Reshaping a minibinder against a YdhG-like protein

The target, a YdhG-like domain-containing protein from Balneolaceae, is shown here, possibly as a single domain: MHEIEHSGVKEKFSGYPDHIRPKMDRLRELIYEVADQTEGVGELEETLKWSEPAYLTKRPKSGTTVRIDWKEKNPEQIGVYVSCNTSLIESYRTMFRDELNFEGNRAILLPADAPLPEKELRICLQMALRYHLDKKK

The starting design is a 74-residue minibinder: DDEDEELEKLLRRLLRALRRKLRRAEKQLKSKKNKKKKKKLKKKIKVLKNLLNFLSGYLKQVQKRRRKKKRKKQ

The site is largely helical. The target's Met95, Phe96, Ile123 and Met127 form a hydrophobic patch, bordered by polar residues such as Thr94, Lys119, Glu120, Arg122 and Gln126. The binder covers it with two helices, the first bearing Leu7, Leu10, Leu11 and Leu14, the second Leu51, Phe54, Leu55 and Tyr58.

Every structure and binding effect here is computed, not measured. Each mutant carries changes to the binder and is compared with the parent, the best design so far.

Q: Binder Glu3 forms a salt bridge with target Arg122, and Leu55 rests on target Met95. What follows from changing glutamate 3 to arginine and leucine 55 to phenylalanine?

A: The mutant is far inferior by the score, and no reliable bound arrangement emerges. Charge repulsion at 3 or crowding at 55 could be responsible.

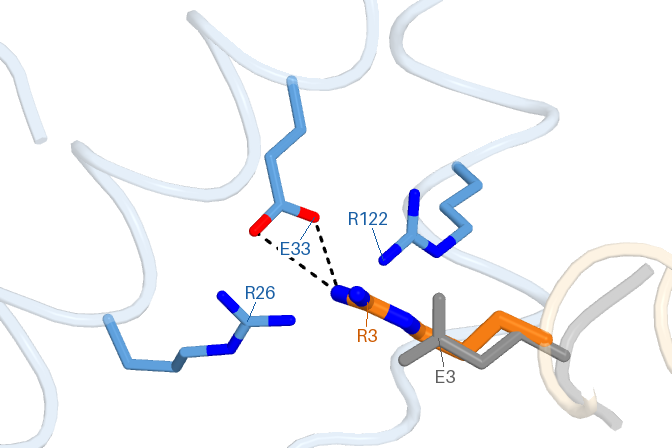
Glutamate 3 to arginine near target Arg26, Glu33 and Arg122, with the old side chain gray, the new one orange and the target's residues blue. In every panel, a dashed line is a polar contact in that particular model; only those that persist from model to model count as bonds in the text.

Q: Leu7 touches target Ile123, Leu10 lies against target Phe96, Lys119, Glu120 and Ile123, and Leu18 grazes target Thr94. What about leucine 7 to alanine, leucine 10 to lysine and leucine 18 to alanine?

A: The score is about level. Both alanines lose contact and Glu3's salt bridge disappears, but Lys10 pairs with target Glu120 while still touching Phe96 and Ile123, which may compensate.

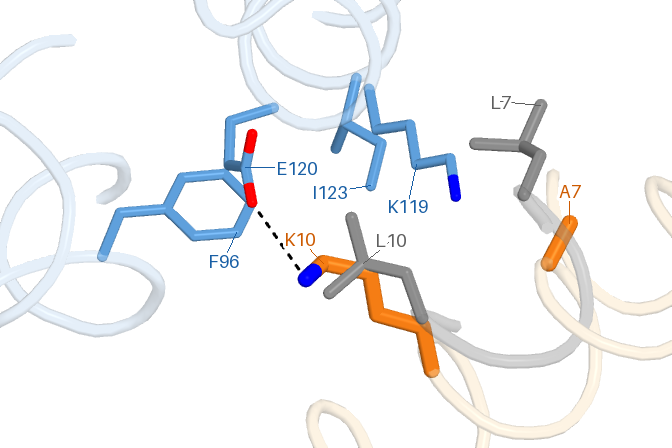
Leucine 10 to lysine and leucine 7 to alanine, with target Phe96, Lys119, Glu120 and Ile123.

Q: Glu6 leans on target Lys119, and Leu18 just reaches target Thr94. How do glutamate 6 to leucine and leucine 18 to methionine fare?

A: They roughly tie with the parent. The contacts stay the same, suggesting that position 6 needs no negative charge.

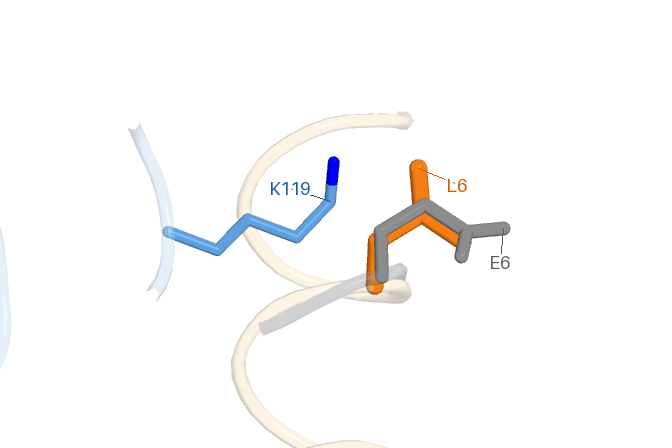
Glutamate 6 to leucine beside target Lys119.

Q: At those same contacts, what about glutamate 6 to serine and leucine 18 to arginine?

A: By the score, this pair is inferior. Ser6 still meets target Lys119, and Arg18 hydrogen-bonds to the backbone of target Thr94, but Leu51 leaves target Ser91. A charge beside the hydrophobic patch may cost more than the bond returns.

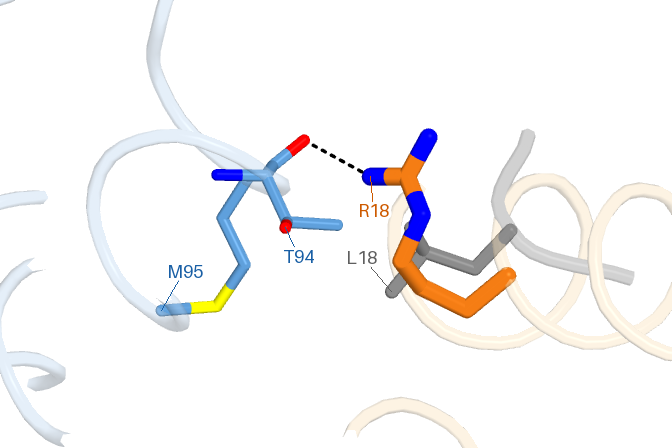
Leucine 18 to arginine, with target Thr94 and Met95.

Q: Glu6 touches target Lys119, while Ser31 has no lasting target contact. What comes of glutamate 6 to glutamine and serine 31 to alanine?

A: The score hardly moves. Gln6 keeps the contact, as its similar shape would suggest, and Ala31 stays off the target.

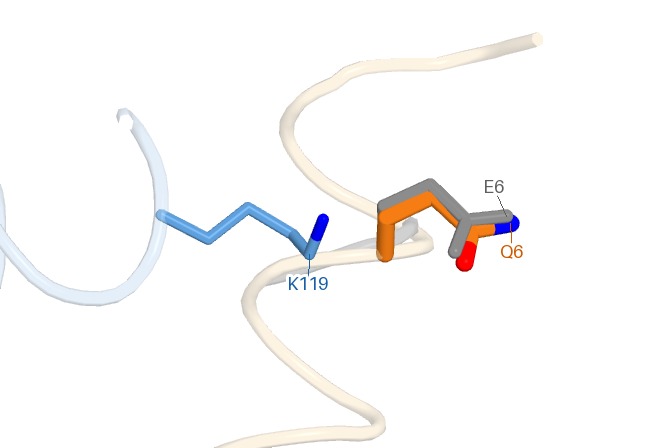
Glutamate 6 to glutamine beside target Lys119.

Q: Leu11 sits on target Ile123, Leu18 brushes target Thr94, and Phe54 covers target Gln126 and Met127. What happens with leucine 11 to isoleucine, leucine 18 to phenylalanine and phenylalanine 54 to asparagine?

A: This mutant is superior by the score and becomes the parent. On the target, Ile11 keeps Ile123, Phe18 covers Thr94 and Met95, and Asn54 hydrogen-bonds to Gln126 and Asp134. Binder Tyr58 loses its bond to Gln126, while Gln61 gains one to the backbone of target Glu39. A small amide plausibly suits this polar rim, though the three changes share the credit.

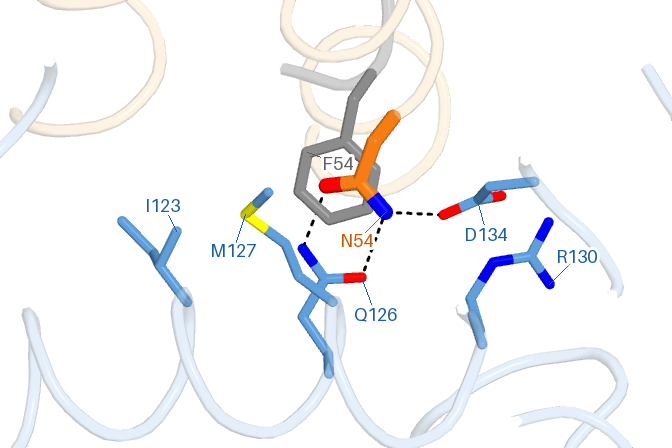
Phenylalanine 54 to asparagine, with target Ile123, Gln126, Met127, Arg130 and Asp134.

Q: Arg13 skims target Glu99, and Leu14 nestles against target Met95 and Phe96. What do arginine 13 to leucine and leucine 14 to tyrosine do?

A: The result is far inferior by the score. Leu13 loses contact. Tyr14 keeps both neighbors and bonds to the Met95 backbone, but Ile11 leaves target Ile123 and Leu10 leaves target Glu120. The ring may be wedging the first helix away.

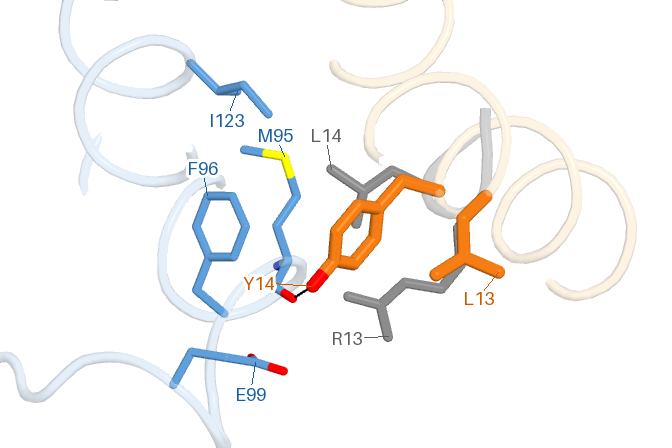
Leucine 14 to tyrosine and arginine 13 to leucine, with target Met95, Phe96, Glu99 and Ile123.

Q: Asn54 bonds to target Gln126 and Asp134, and Gln61 to the backbone of target Glu39. What about asparagine 54 to phenylalanine with glutamine 61 to valine?

A: The score rates this inferior. Phe54 lies on target Ile123, Gln126 and Met127, and Val61 scarcely reaches target Gln37. Neither side chain can replace the lost hydrogen bonds, which may outweigh a new bond from Arg65 to Gln37.

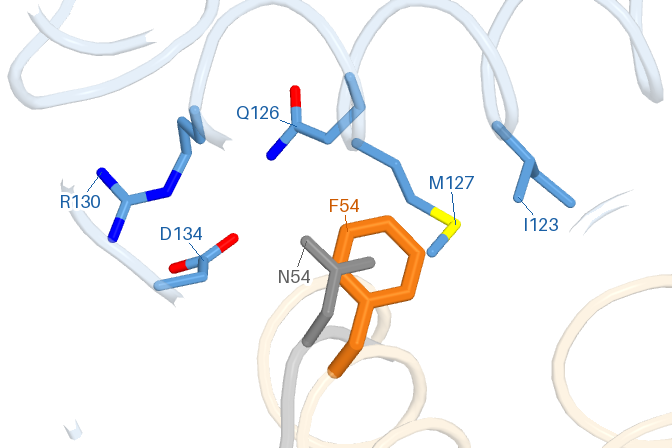
Asparagine 54 to phenylalanine, with target Ile123, Gln126, Met127, Arg130 and Asp134.

Q: Val47 touches target Glu90, and Leu51 spans target Ser91, Thr94, Met95 and Met127. How do valine 47 to threonine and leucine 51 to isoleucine fare?

A: They are superior by the score, and both pass into the new parent. Thr47 hydrogen-bonds to Glu90, while Ile51 keeps Ser91, Thr94 and Met95, and Leu55 leaves Met95. Threonine offers the acid a hydroxyl on a valine-sized frame, a likely benefit that cannot be separated from the isoleucine's.

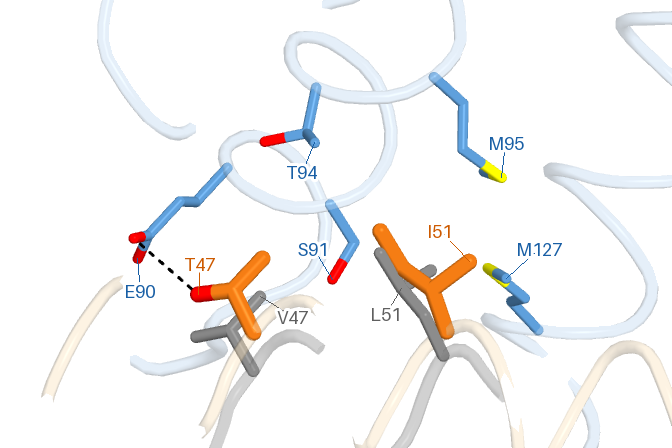
Leucine 51 to isoleucine and valine 47 to threonine, with target Glu90, Ser91, Thr94, Met95 and Met127.

Q: Glu6 meets target Lys119, and Asn54 now touches target Met127 besides making its two bonds. What about glutamate 6 to glutamine with asparagine 54 to phenylalanine?

A: This combination is inferior by the score. Gln6 only grazes Lys119, and Phe54 lies on target Gln126 and Met127 without bonding. Since Gln6 was tolerated earlier, the ring is the likelier cause.

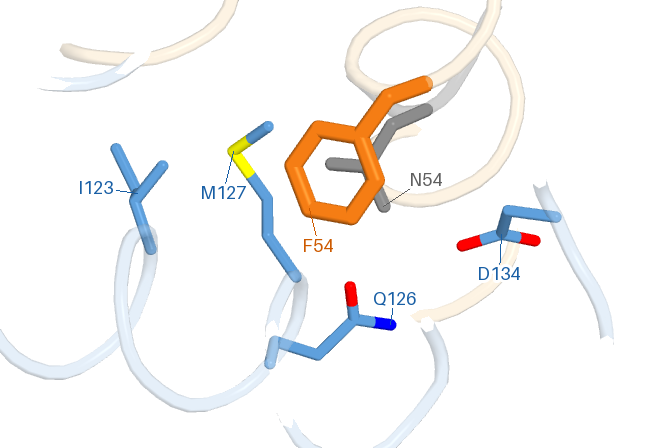
Asparagine 54 to phenylalanine, with target Ile123, Gln126, Met127 and Asp134.

Q: Phe18 covers target Thr94 and Met95, and Asn54 bonds to target Gln126 and Asp134. What follows from phenylalanine 18 to leucine and asparagine 54 to valine?

A: Mutant and parent score about alike. Leu18 makes only light contact, Val54 rests against Asp134, and Leu10 gains target Phe96. The bonds at 54 thus look dispensable, and compactness may matter more.

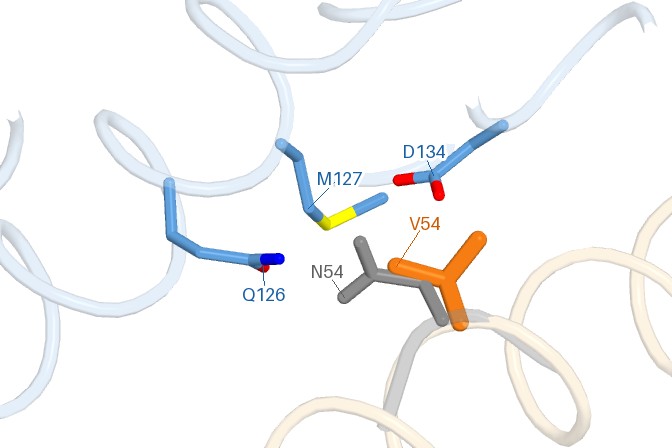
Asparagine 54 to valine, with target Gln126, Met127 and Asp134.

Q: Glu6 touches target Lys119, Leu48 brushes target Thr94, and Ile51 fits against target Ser91, Thr94 and Met95. What about glutamate 6 to arginine, leucine 48 to alanine and isoleucine 51 to valine?

A: By the score, the mutant is inferior. Arg6 stays on Lys119, but Ala48 loses contact, Val51 only skims target Ser91 and Met127, and Thr47's bond to target Glu90 breaks. The shorter side chains probably underfill this region.

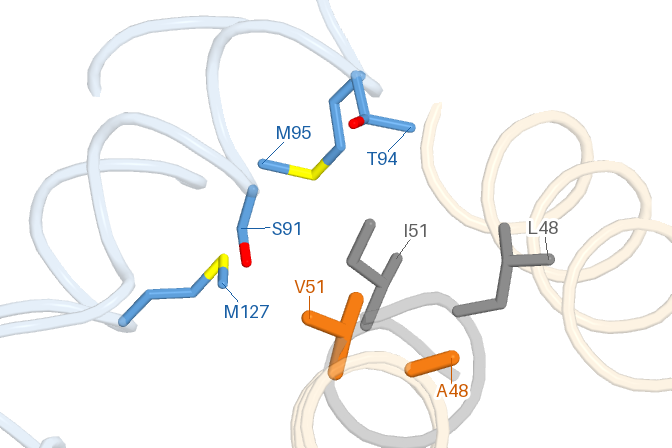
Isoleucine 51 to valine and leucine 48 to alanine, with target Ser91, Thr94, Met95 and Met127.

Q: Leu14 rests on target Phe96, and Gln61 bonds to the backbone of target Glu39. What comes of leucine 14 to histidine and glutamine 61 to tyrosine?

A: They prove inferior by the score. His14 bonds to the backbone of target Met95, and Tyr61 to that of target Gln37 while covering Thr38 and Glu39. Leu55 leaves target Met127. Like tyrosine, histidine may be a poor fit at hydrophobic position 14.

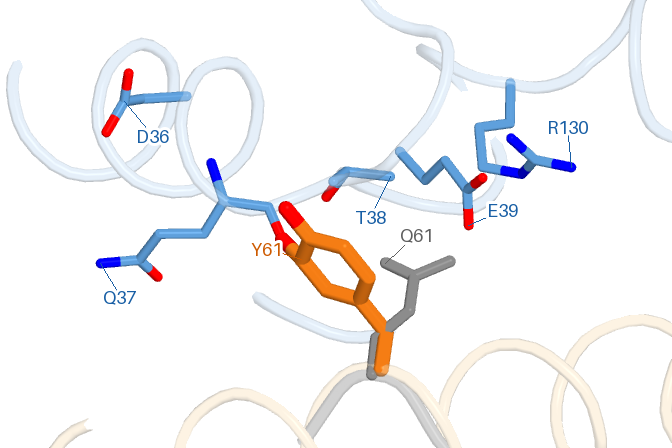
Glutamine 61 to tyrosine, with target Asp36, Gln37, Thr38, Glu39 and Arg130.

Q: Glu6 meets target Lys119, Lys43 just reaches target Glu90, and Arg65 lies on target Gln37. What about glutamate 6 to isoleucine, lysine 43 to glutamate and arginine 65 to isoleucine?

A: The score places this far below the parent. Both isoleucines keep their partners and Glu43 loses its slight contact, which explains little. Removing positive charges near target Glu90 and Glu39 may contribute.

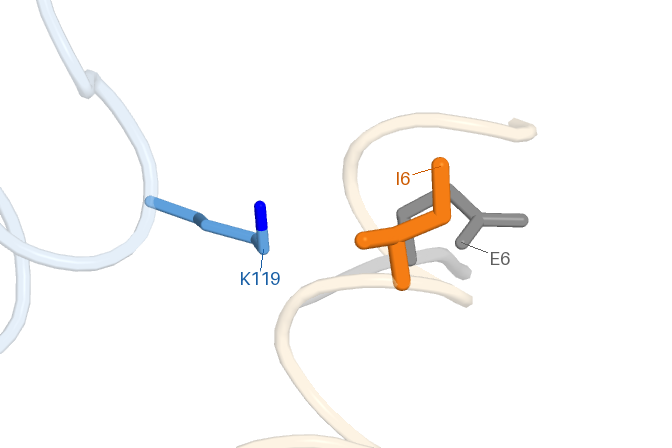
Glutamate 6 to isoleucine beside target Lys119.

Q: Phe18 covers target Thr94 and Met95, and Leu55 touches target Met127. How do phenylalanine 18 to leucine and leucine 55 to methionine fare?

A: The score is essentially unchanged. Leu18 touches lightly and Met55 reaches target Ile123 instead, apparently trading one hydrophobic contact for another.

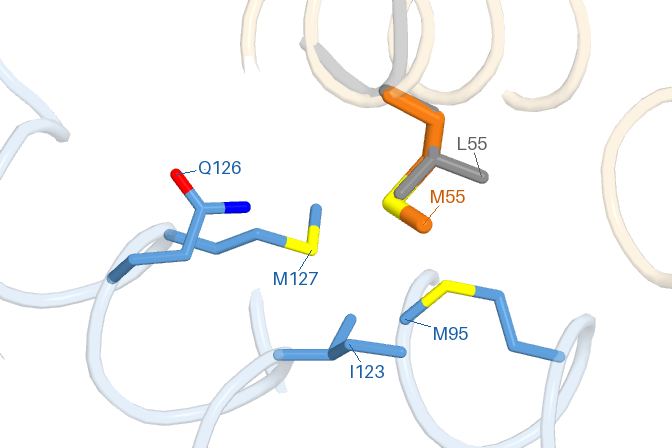
Leucine 55 to methionine, with target Met95, Ile123, Gln126 and Met127.

Q: Leu10 lies against target Lys119, Glu120 and Ile123, and Arg65 against target Gln37. What happens with leucine 10 to phenylalanine and arginine 65 to methionine?

A: The pair is inferior by the score. Phe10 adds target Phe96 and Met65 keeps Gln37, but Leu7 leaves Ile123 and Asn54 loses both bonds. The ring may shift the binder, or the arginine's charge may be missed.

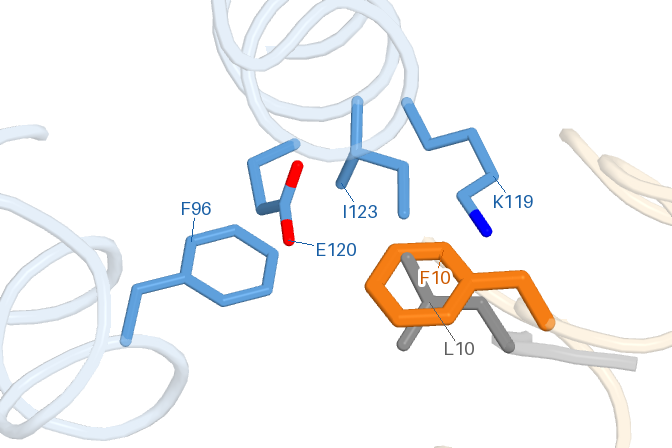
Leucine 10 to phenylalanine, with target Phe96, Lys119, Glu120 and Ile123.

Q: Leu7 touches target Lys119 and Ile123, and Phe18 target Thr94 and Met95. What about leucine 7 to aspartate and phenylalanine 18 to methionine?

A: It is roughly a draw. Met18 keeps Met95, and salt bridges from Asp7 to target Arg122 and from Lys64 to target Glu39 may offset the lost packing.

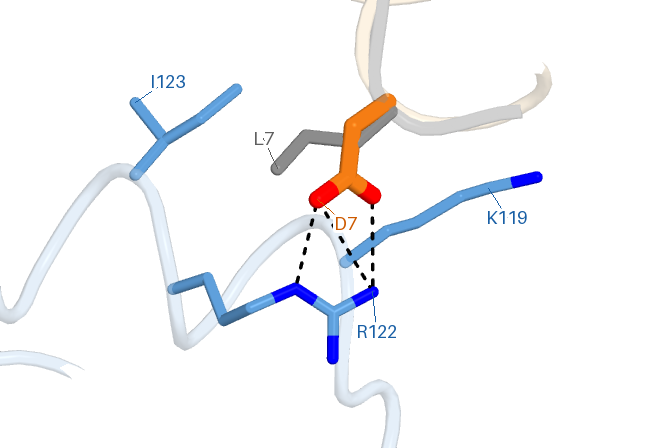
Leucine 7 to aspartate, with target Lys119, Arg122 and Ile123.

Q: Glu6 leans on target Lys119, and Lys43 grazes target Glu90. What do glutamate 6 to glutamine and lysine 43 to histidine do?

A: They leave the score about where it was. Gln6 keeps its contact and His43 hydrogen-bonds to Glu90, perhaps merely replacing lysine's charge attraction.

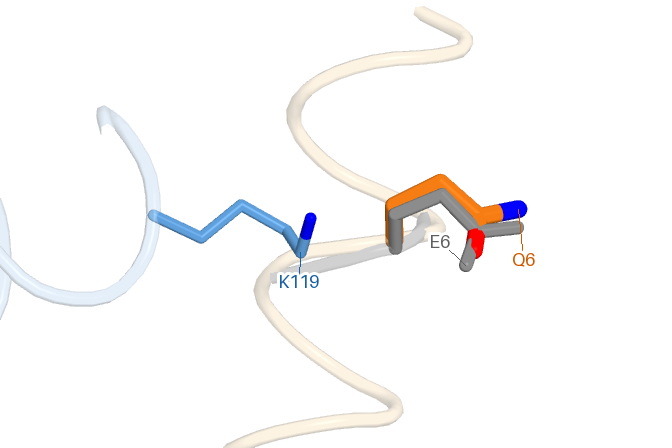
Glutamate 6 to glutamine beside target Lys119.

Q: Leu7 touches target Lys119 and Ile123, Asn54 bonds to target Gln126 and Asp134, and Gln61 to target Glu39. What about leucine 7 to tryptophan, asparagine 54 to isoleucine and glutamine 61 to lysine?

A: By the score, this mutant is far inferior. Trp7 keeps both partners, but Leu10 leaves target Glu120 and Ile123. Ile54 touches only target Met127, and Lys61 loses contact. Crowding at one end and lost bonds at the other may add up.

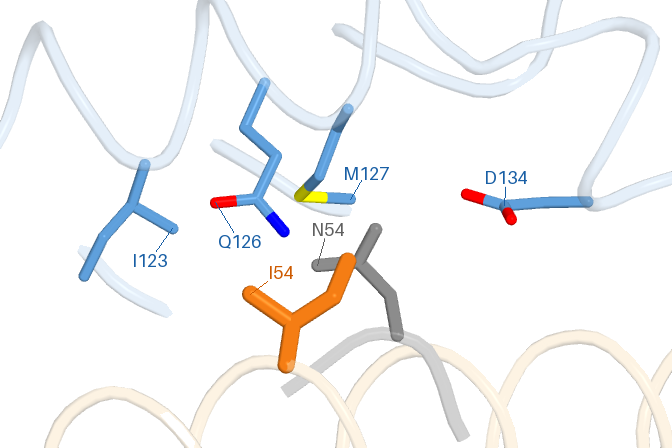
Asparagine 54 to isoleucine, with target Ile123, Gln126, Met127 and Asp134.

The best design carries Ile11, Phe18, Thr47, Ile51 and Asn54. It is far superior to the start by the score, and its interface is predicted with confidence: DDEDEELEKLIRRLLRAFRRKLRRAEKQLKSKKNKKKKKKLKKKIKTLKNILNNLSGYLKQVQKRRRKKKRKKQ

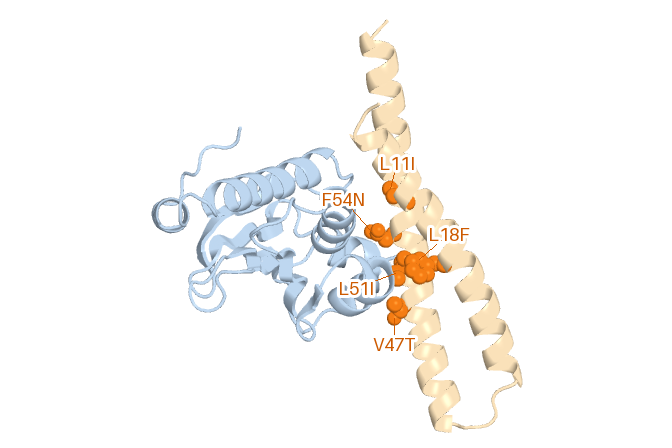
The final complex, target pale blue and binder pale orange, with side chains that differ from the start as orange spheres.

The predictions favor medium-sized aliphatic side chains at binder positions 10, 11, 14, 51 and 55, over the target's Met95, Phe96, Ile123 and Met127, with Tyr58 against Ile123 and Gln126. At the rim they favor threonine at 47 facing target Glu90, compact asparagine or valine at 54 near target Asp134, and keeping Gln61 and Arg65 by target Glu39 and Gln37. Positions 6 and 18 accept several residues, and lysine at 10 or aspartate at 7 is tolerated beside an opposite charge.

Since changes came in groups, the warnings are inferences. The predictions disfavor rings at 7, 10, 14, 54 and 55, shrinking 48 and 51, arginine at 18, and charge reversals at 3 and 43. An added hydrogen bond does not by itself improve predicted binding, particularly when neighboring packing is lost.